# Nanobody designs against the bacterial toxin RelE

Target, toxin RelE: MQIIARRTLKQFWAKHPQAEAPLRSWYAVVAKSSWKGSADIKARYGTADFVSDNRVIFDIGGNKYRLVVHVSYTYQRVLVKFIGTHADYDDIDPRTV

Starting nanobody, numbered sequentially along the chain: QLQLVESGGGLVQAGGSLRLSCTASGRTYNMGWFRQGPGKEREFVALILADTGLAYYADSVKGRFTISRDNAKNTLYLQMNSLKSEDTAVYYCAARDARESYSRREFYWGKGTRVTVSS

The two are predicted to dock like this:
């Protein structure tokens, strides 16, 4: 999968150093992945949530961080829509970020 | 306890502009604007995240409204352009107190400022 944008993740873990290792791990797994549908994602990320508009919510660093992405299965792309603490995630709507 | 005071509301013609201000009595975390039209429930307008500075908008105001904040003045702004009659509402400032723990974190609310858009 092509991930857009790695810079967004780097800017976040510069402020949240404990997020770097789990985000780097997530990035490496997804970059080597070729997802055909939500089942492929769920098989690797059992706690992932699926919402409208091909959006997926990942738990990062256990319960500390939320990552919201848009997945294009046709173009094999993952677009980062939101990365934040669990607290900030409670203030946004993942369907509209 | 965090106190929020809105200002800048008033009567404006459709297509006009207004700038709302909200001054906080203390340090804030995430801040936003909500509104309540006549006979309607309070609805989300805009939010700005303290951590990233990113702004999020309701679809009905995207491209017309801009949220911003001045941390030095503890002040939140809402620039409202191209106003429509459906924007008529009481506008409420909302903020999280920066000193509260996550488990006790809730929005504090101002008393509101009235915006009336006439055609």
């Amino acid at each position: 999968m092509q991930i857009i944008a790695r810079r967004t993740l780097k800017q976040f873990w510069a402020k949240h150093p404990q997020a770097e290792a789990p985000l780097r791990s997530w990035y490496a797994v997804v970059a080597k992945s070729s997802w055909k549908g939500s089942a492929d994602i769920k098989a690797r990320y059992g706690t992932a949530d699926f919402v409208s508009d091909n959006r997926v919510i990942f738990d990062i660093g256990g319960n500390k961080y939320r990552l919201v992405v848009h997945v294009s299965y046709t173009y094999q792309r993952v677009l980062v829509k939101f990365i934040g603490t669990h607290a900030d995630y409670d203030d946004i709507d993942p369907r509209t970020v | 306890q965090l106190q929020l005071v809105e200002s800048g509301g008033g009567l404006v013609q459709a297509g006009g502009s207004l700038r709302l201000s909200c001054t906080a009595s203390g340090r804030t975390y995430n801040m936003g604007w909500f509104r309540q039209g006549p006979g309607k429930e309070r609805e989300f307008v805009a939010l700005i995240l303290a951590d990233t500075g990113l702004a999020y908008y309701a679809d009905s105001v995207k491209g017309r409204f801009t949220i911003s904040r001045d941390n030095a003045k503890n002040t939140l702004y809402l620039q409202m352009n191209s106003l429509k009659s459906e924007d008529t509402a009481v506008y409420y400032c909302a903020a999280r107190d920066a000193r509260e723990s996550y488990s006790r974190r809730e929005f504090y609310w101002g008393k509101g400022t009235r915006v009336t858009v006439s055609s």

Every structure and binding outcome described here was computed rather than measured.

## 1. R96Q

R96Q removed the charge of Arg96 in the binder's CDR3 loop. Its contacts were unknown because the starting design, the first incumbent, could not be placed reliably on RelE. The edit was predicted to be deleterious and was dropped. Placement remained uncertain, leaving no structural explanation.

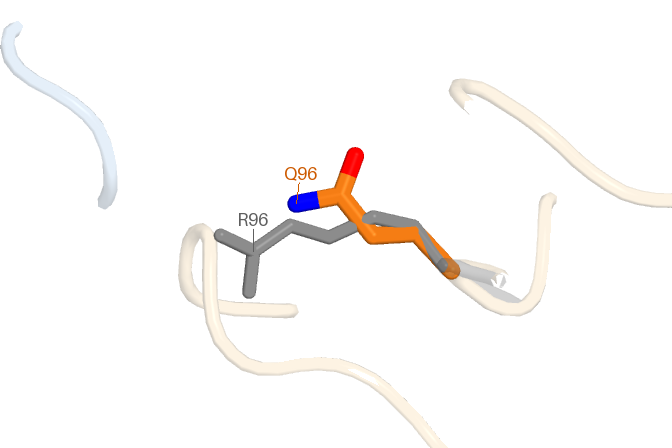
R96Q, with the old binder overlaid on the new pose and no target residue in range (throughout the close-ups, old side chains are gray, new ones orange and target residues blue). Here and below, any dashes link polar atoms that lie close in one sampled model; some don't hold up in repeat predictions, and the text doesn't count them.

## 2. N30P and Y102F

N30P put proline in CDR1, and Y102F removed a hydroxyl in CDR3; neither original residue had assignable contacts. The pair underperformed in silico and was discarded. No dependable pose emerged, and the two effects could not be separated.

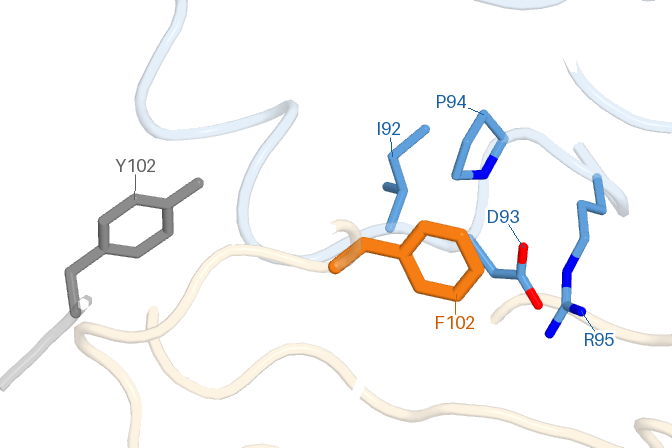
Y102F, with the old binder overlaid on the new pose, beside target Ile92, Asp93, Pro94 and Arg95.

## 3. L47G and R96P

L47G removed a side chain at the start of CDR2, while R96P constrained CDR3, both at positions with unknown contacts. The design came out behind in the prediction, so the incumbent stood. Its binding mode was unresolved.

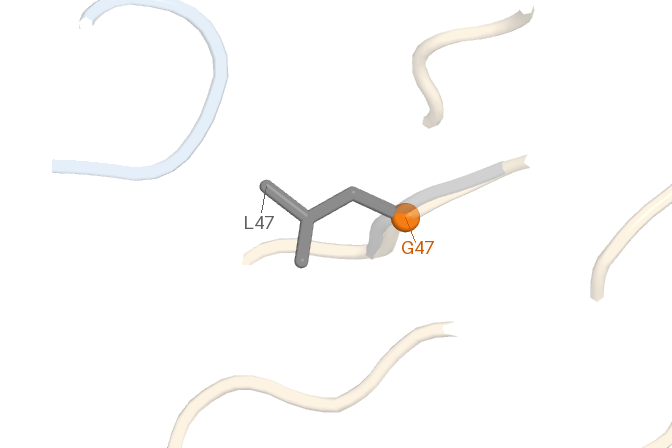
L47G, with the old binder overlaid on the new pose and no target residue nearby.

## 4. R96Y

R96Y exchanged binder Arg96, still without defined partners, for an aromatic residue. The edit was computed to be unfavorable and was dropped. No reliable pose explained this, although the losses with both glutamine and tyrosine suggested a role for the positive charge.

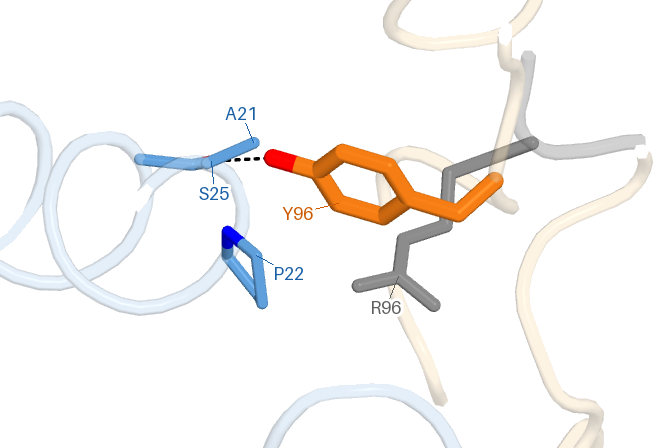
R96Y, with the old binder overlaid on the new pose, near target Ala21, Pro22 and Ser25.

## 5. N30H

N30H replaced the small amide of binder Asn30, whose contacts were undetermined, with an imidazole. The design underperformed in silico and was set aside. Its placement was too uncertain to suggest why.

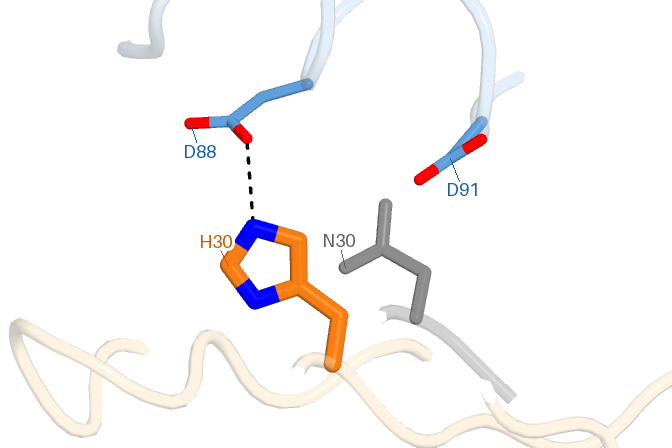
N30H with target Asp88 and Asp91.

## 6. A98D

A98D introduced an acid at CDR3 Ala98, which had no known partners. The edit was predicted to be beneficial, and the design became the incumbent. The nanobody now adopted a defined pose, yet its Asp98 made no persistent target contact. The effect may have been indirect, perhaps through loop conformation.

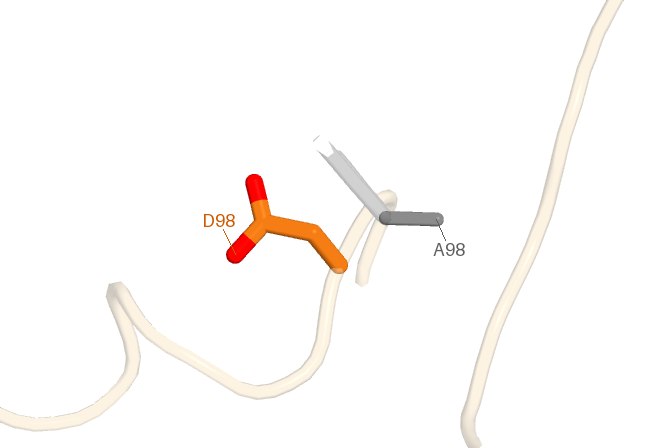
A98D, with no target residue close enough to draw.

## 7. Y56I

Y56I altered binder Tyr56, at the end of CDR2, which rested against target Lys81, Phe82 and Val97 and hydrogen-bonded to the Ile83 backbone. The edit was expected to reduce affinity sharply and was rejected. The pose became unreliable, plausibly because isoleucine supplies neither the broad ring nor the hydroxyl.

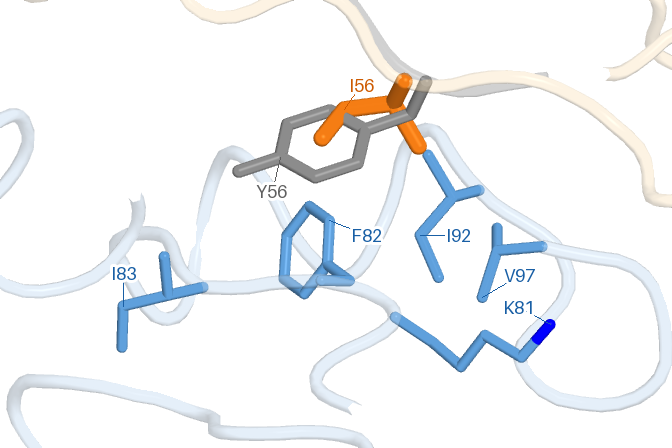
Y56I with target Lys81, Phe82, Ile83, Ile92 and Val97.

## 8. L47E

L47E placed a carboxylate where binder Leu47 lay against target Asp91 and Ile92. The design came out far behind in the prediction and was discarded. It lost its defined placement, probably because glutamate sacrificed nonpolar packing and brought negative charge toward Asp91.

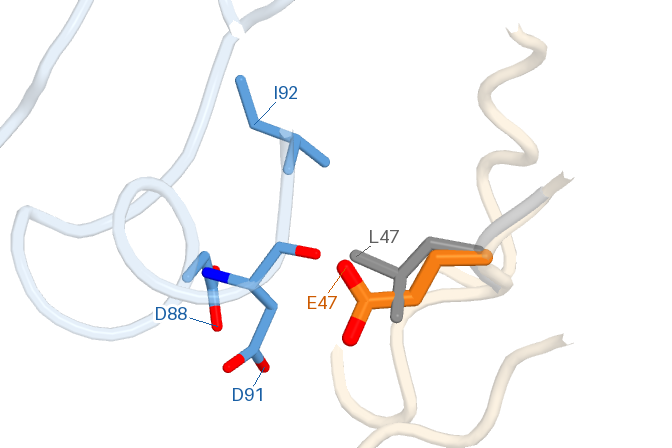
L47E, overlaid on the earlier pose, with target Asp88, Asp91 and Ile92.

## 9. E100G

E100G removed the side chain of CDR3 Glu100, which had no consistent target contact. The edit was predicted to be neutral and was not retained. Glycine likewise made no lasting contact, while binder Asp51 came close to the similarly charged target Asp88. The glutamate side chain appeared dispensable.

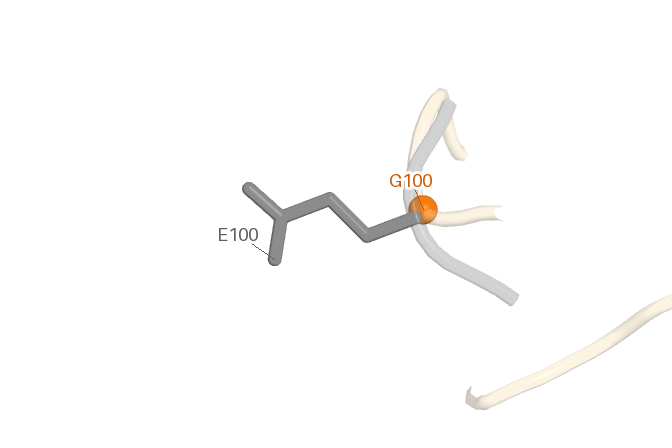
E100G, with no target residue in range.

## 10. D97E and E100P

D97E lengthened one CDR3 acid and E100P replaced another with proline; neither had steadily engaged RelE. The pair was computed to be unfavorable, leaving the incumbent in place. No trustworthy pose remained. A distorted loop was one possible cause, but either edit could have been responsible.

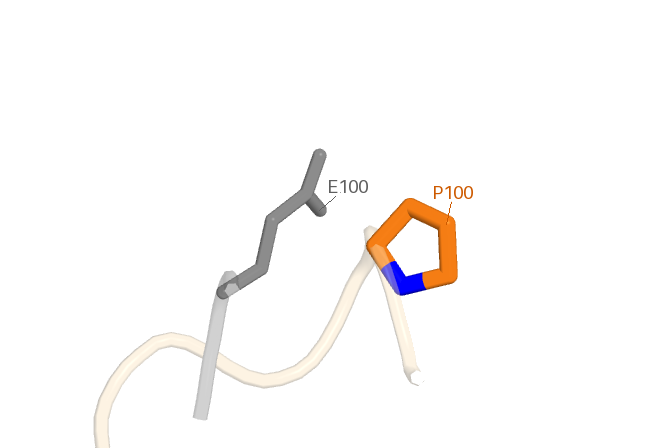
E100P, overlaid on the earlier pose, with no target residue nearby.

## 11. E106K and F107Q

In CDR3, E106K reversed the charge of Glu106, which lacked a stable target partner, and F107Q replaced a ring lying against target Asp91. The design outperformed the incumbent in silico, and both edits were carried forward.

Binder Gln107 hydrogen-bonded to Asp91, whereas Lys106 made no persistent contact. Elsewhere, binder Phe44 met target Val97, and binder Asp51 approached target Asp88. A hydrogen-bond donor and a more positive loop could both suit this acidic surface, so neither edit could be credited alone.

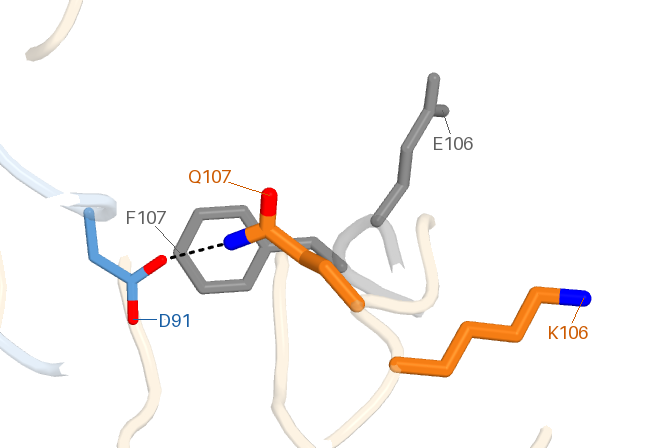
E106K and F107Q with target Asp91.

## 12. Y29G

Y29G removed the ring of CDR1 Tyr29, which only grazed target Asp88. The edit was expected to enhance affinity greatly, giving a new incumbent.

Gly29 itself had no steady target contact. However, binder Asn30 gained a hydrogen bond to target Asp91 as Gln107 lost its own, and binder Arg96 and Tyr102 settled against target Asp91 and His86, respectively. Less bulk or greater backbone freedom may have let the loops seat more closely.

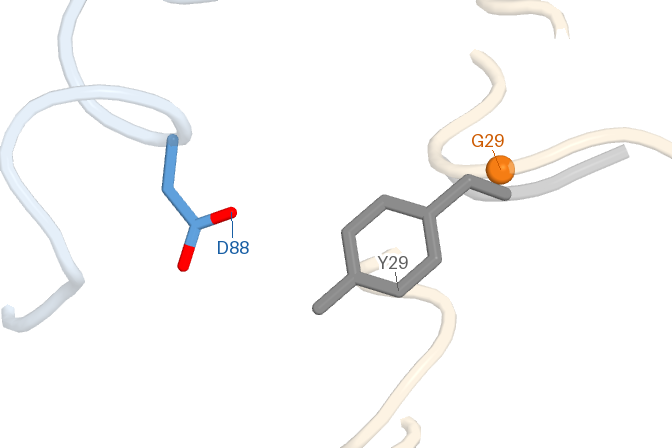
Y29G with target Asp88.

## 13. N30Y and D51L

N30Y enlarged binder Asn30, which hydrogen-bonded to target Asp88 and Asp91. D51L replaced CDR2 Asp51, which touched and hydrogen-bonded to target His16 while lying near Asp88. Together they were predicted to be strongly deleterious and were dropped. The pose became uncertain. Disrupted hydrogen bonds may have outweighed any relief of charge repulsion, though the individual effects were unresolved.

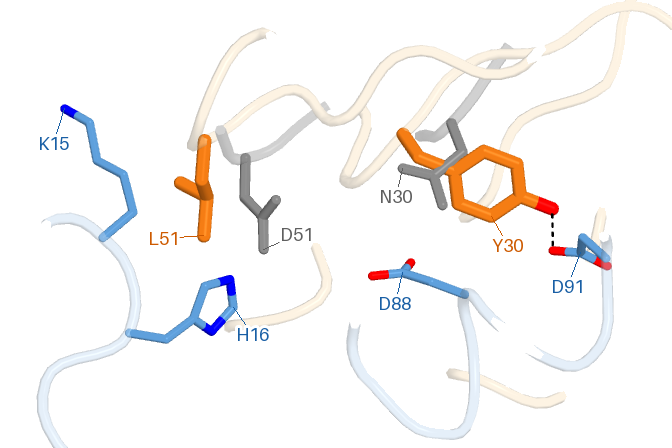
N30Y and D51L with target Lys15, His16, Asp88 and Asp91.

## 14. Y56N and Y102R

Y56N removed the binder ring contacting target Lys81, Phe82, Ile83 and Val97. Y102R replaced another that lay against target His86 and Ala87 and hydrogen-bonded to Asp90. The design underperformed severely in silico and was rejected. It could not be placed reliably. Losing Tyr56 may have sufficed, as in design 7, so the effect of Y102R remained unknown.

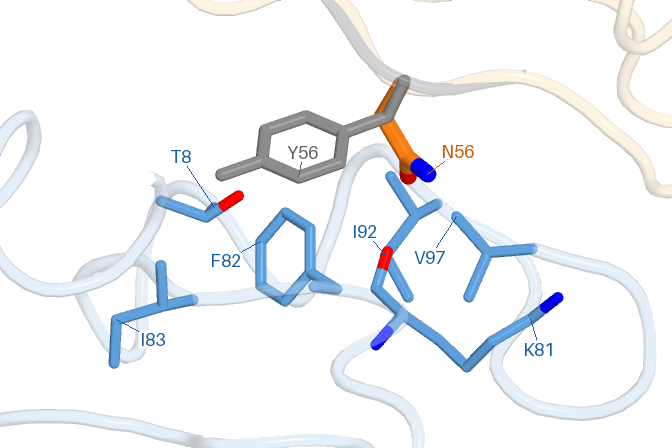
Y56N, overlaid on the earlier pose, with target Thr8, Lys81, Phe82, Ile83, Ile92 and Val97.

## 15. T52R

T52R lengthened CDR2 Thr52, which nestled against target Phe12 and Lys15. The edit was computed to be unfavorable and was not kept. Arginine merely brushed Lys15, binder Asp51 lost its hydrogen bond to target His16, and binder Leu54 lost its packing against target Gln11. A long cationic side chain beside lysine probably unsettled the loop.

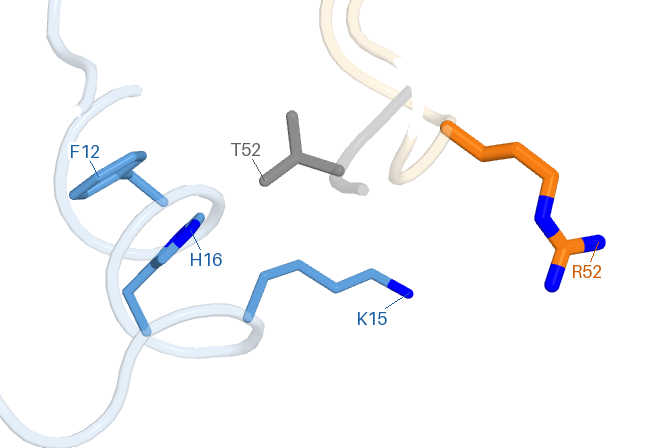
T52R with target Phe12, Lys15 and His16.

## 16. E100P and Q107F

E100P put proline at binder Glu100, still without a steady partner, and Q107F restored phenylalanine where glutamine lightly touched target Asp91. The design fell far behind in the prediction, and the incumbent stood.

Binder Phe107 lay against Asp91, but binder Leu54 lost its packing with target Phe12, as did binder Tyr102 with target His86 and Ala87. CDR3 may have been reshaped. Both designs containing Pro100 fared poorly, although neither isolated it.

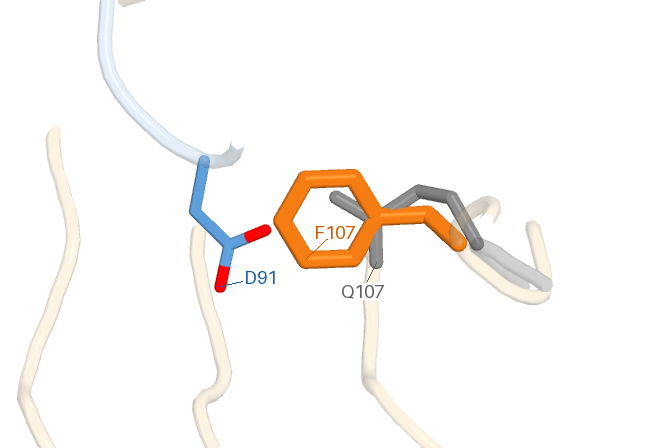
Q107F with target Asp91.

## 17. D51Y and T52L

D51Y and T52L enlarged adjacent CDR2 residues: Asp51, hydrogen-bonded to target His16, and Thr52, touching target Phe12 and Lys15. The pair was expected to reduce affinity substantially and was discarded.

Tyr51 preserved the His16 contacts, but Leu52 retained only Lys15. Packing also disappeared between binder Leu54 and target Gln11 and Phe12, and between binder Tyr56 and target Lys81. The combined bulk probably displaced the loop.

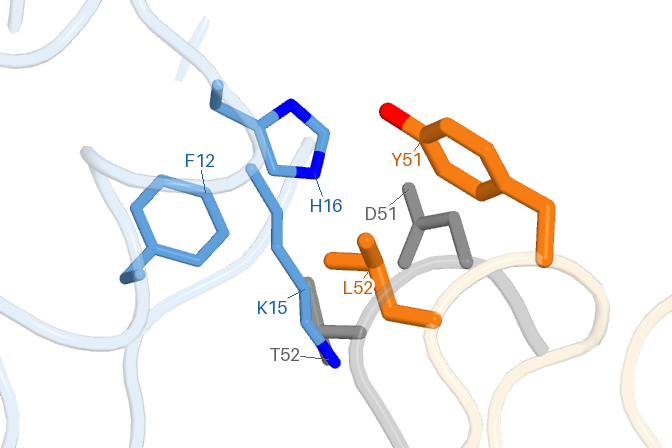
D51Y and T52L with target Phe12, Lys15 and His16.

## The final design and what RelE favored

Design 12 was the best overall, combining Y29G, A98D, E106K and F107Q. It came out far ahead of the starting nanobody in the prediction, with a confidently modelled interface.

Final sequence: QLQLVESGGGLVQAGGSLRLSCTASGRTGNMGWFRQGPGKEREFVALILADTGLAYYADSVKGRFTISRDNAKNTLYLQMNSLKSEDTAVYYCAARDDRESYSRRKQYWGKGTRVTVSS

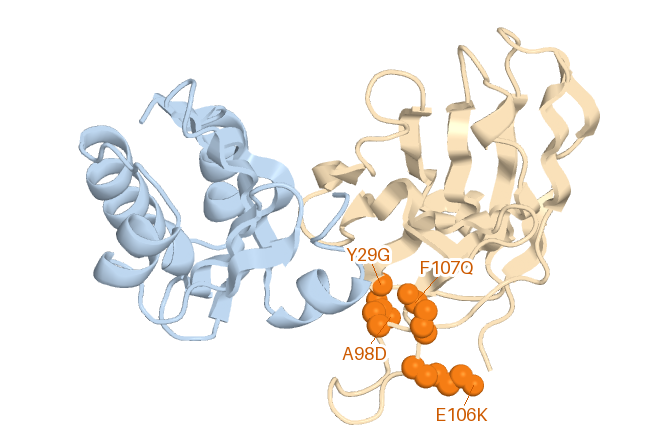
The final complex, with RelE pale blue, the binder pale orange and side chains differing from the start as orange spheres.

Along the target's acidic helix, the predictions favored hydrogen-bond donors and positive charge. Binder Asn30 bonded to Asp88 and Asp91, Tyr102 bonded to Asp90, and Arg96 and Arg105 formed salt bridges with Asp91 and Asp90, respectively. Beside this patch, they favored a tyrosine at binder position 56, combining packing with a bond to the target backbone, and a nonpolar leucine at 47. Binder Phe44 added packing, and binder Asp59 paired with target Arg55 and Lys81, although these two and Arg105 were never edited.

Near target Phe12, Lys15 and His16, the predictions favored compact polar residues at binder positions 51 and 52, which left Leu54 packed against the target. They also rewarded binder Gly29 and Asp98, neither of which steadily touched RelE. They argued against an acid at binder position 47, replacing Tyr56 or Arg96, enlarging positions 30 or 52 and, less certainly, introducing proline into CDR3.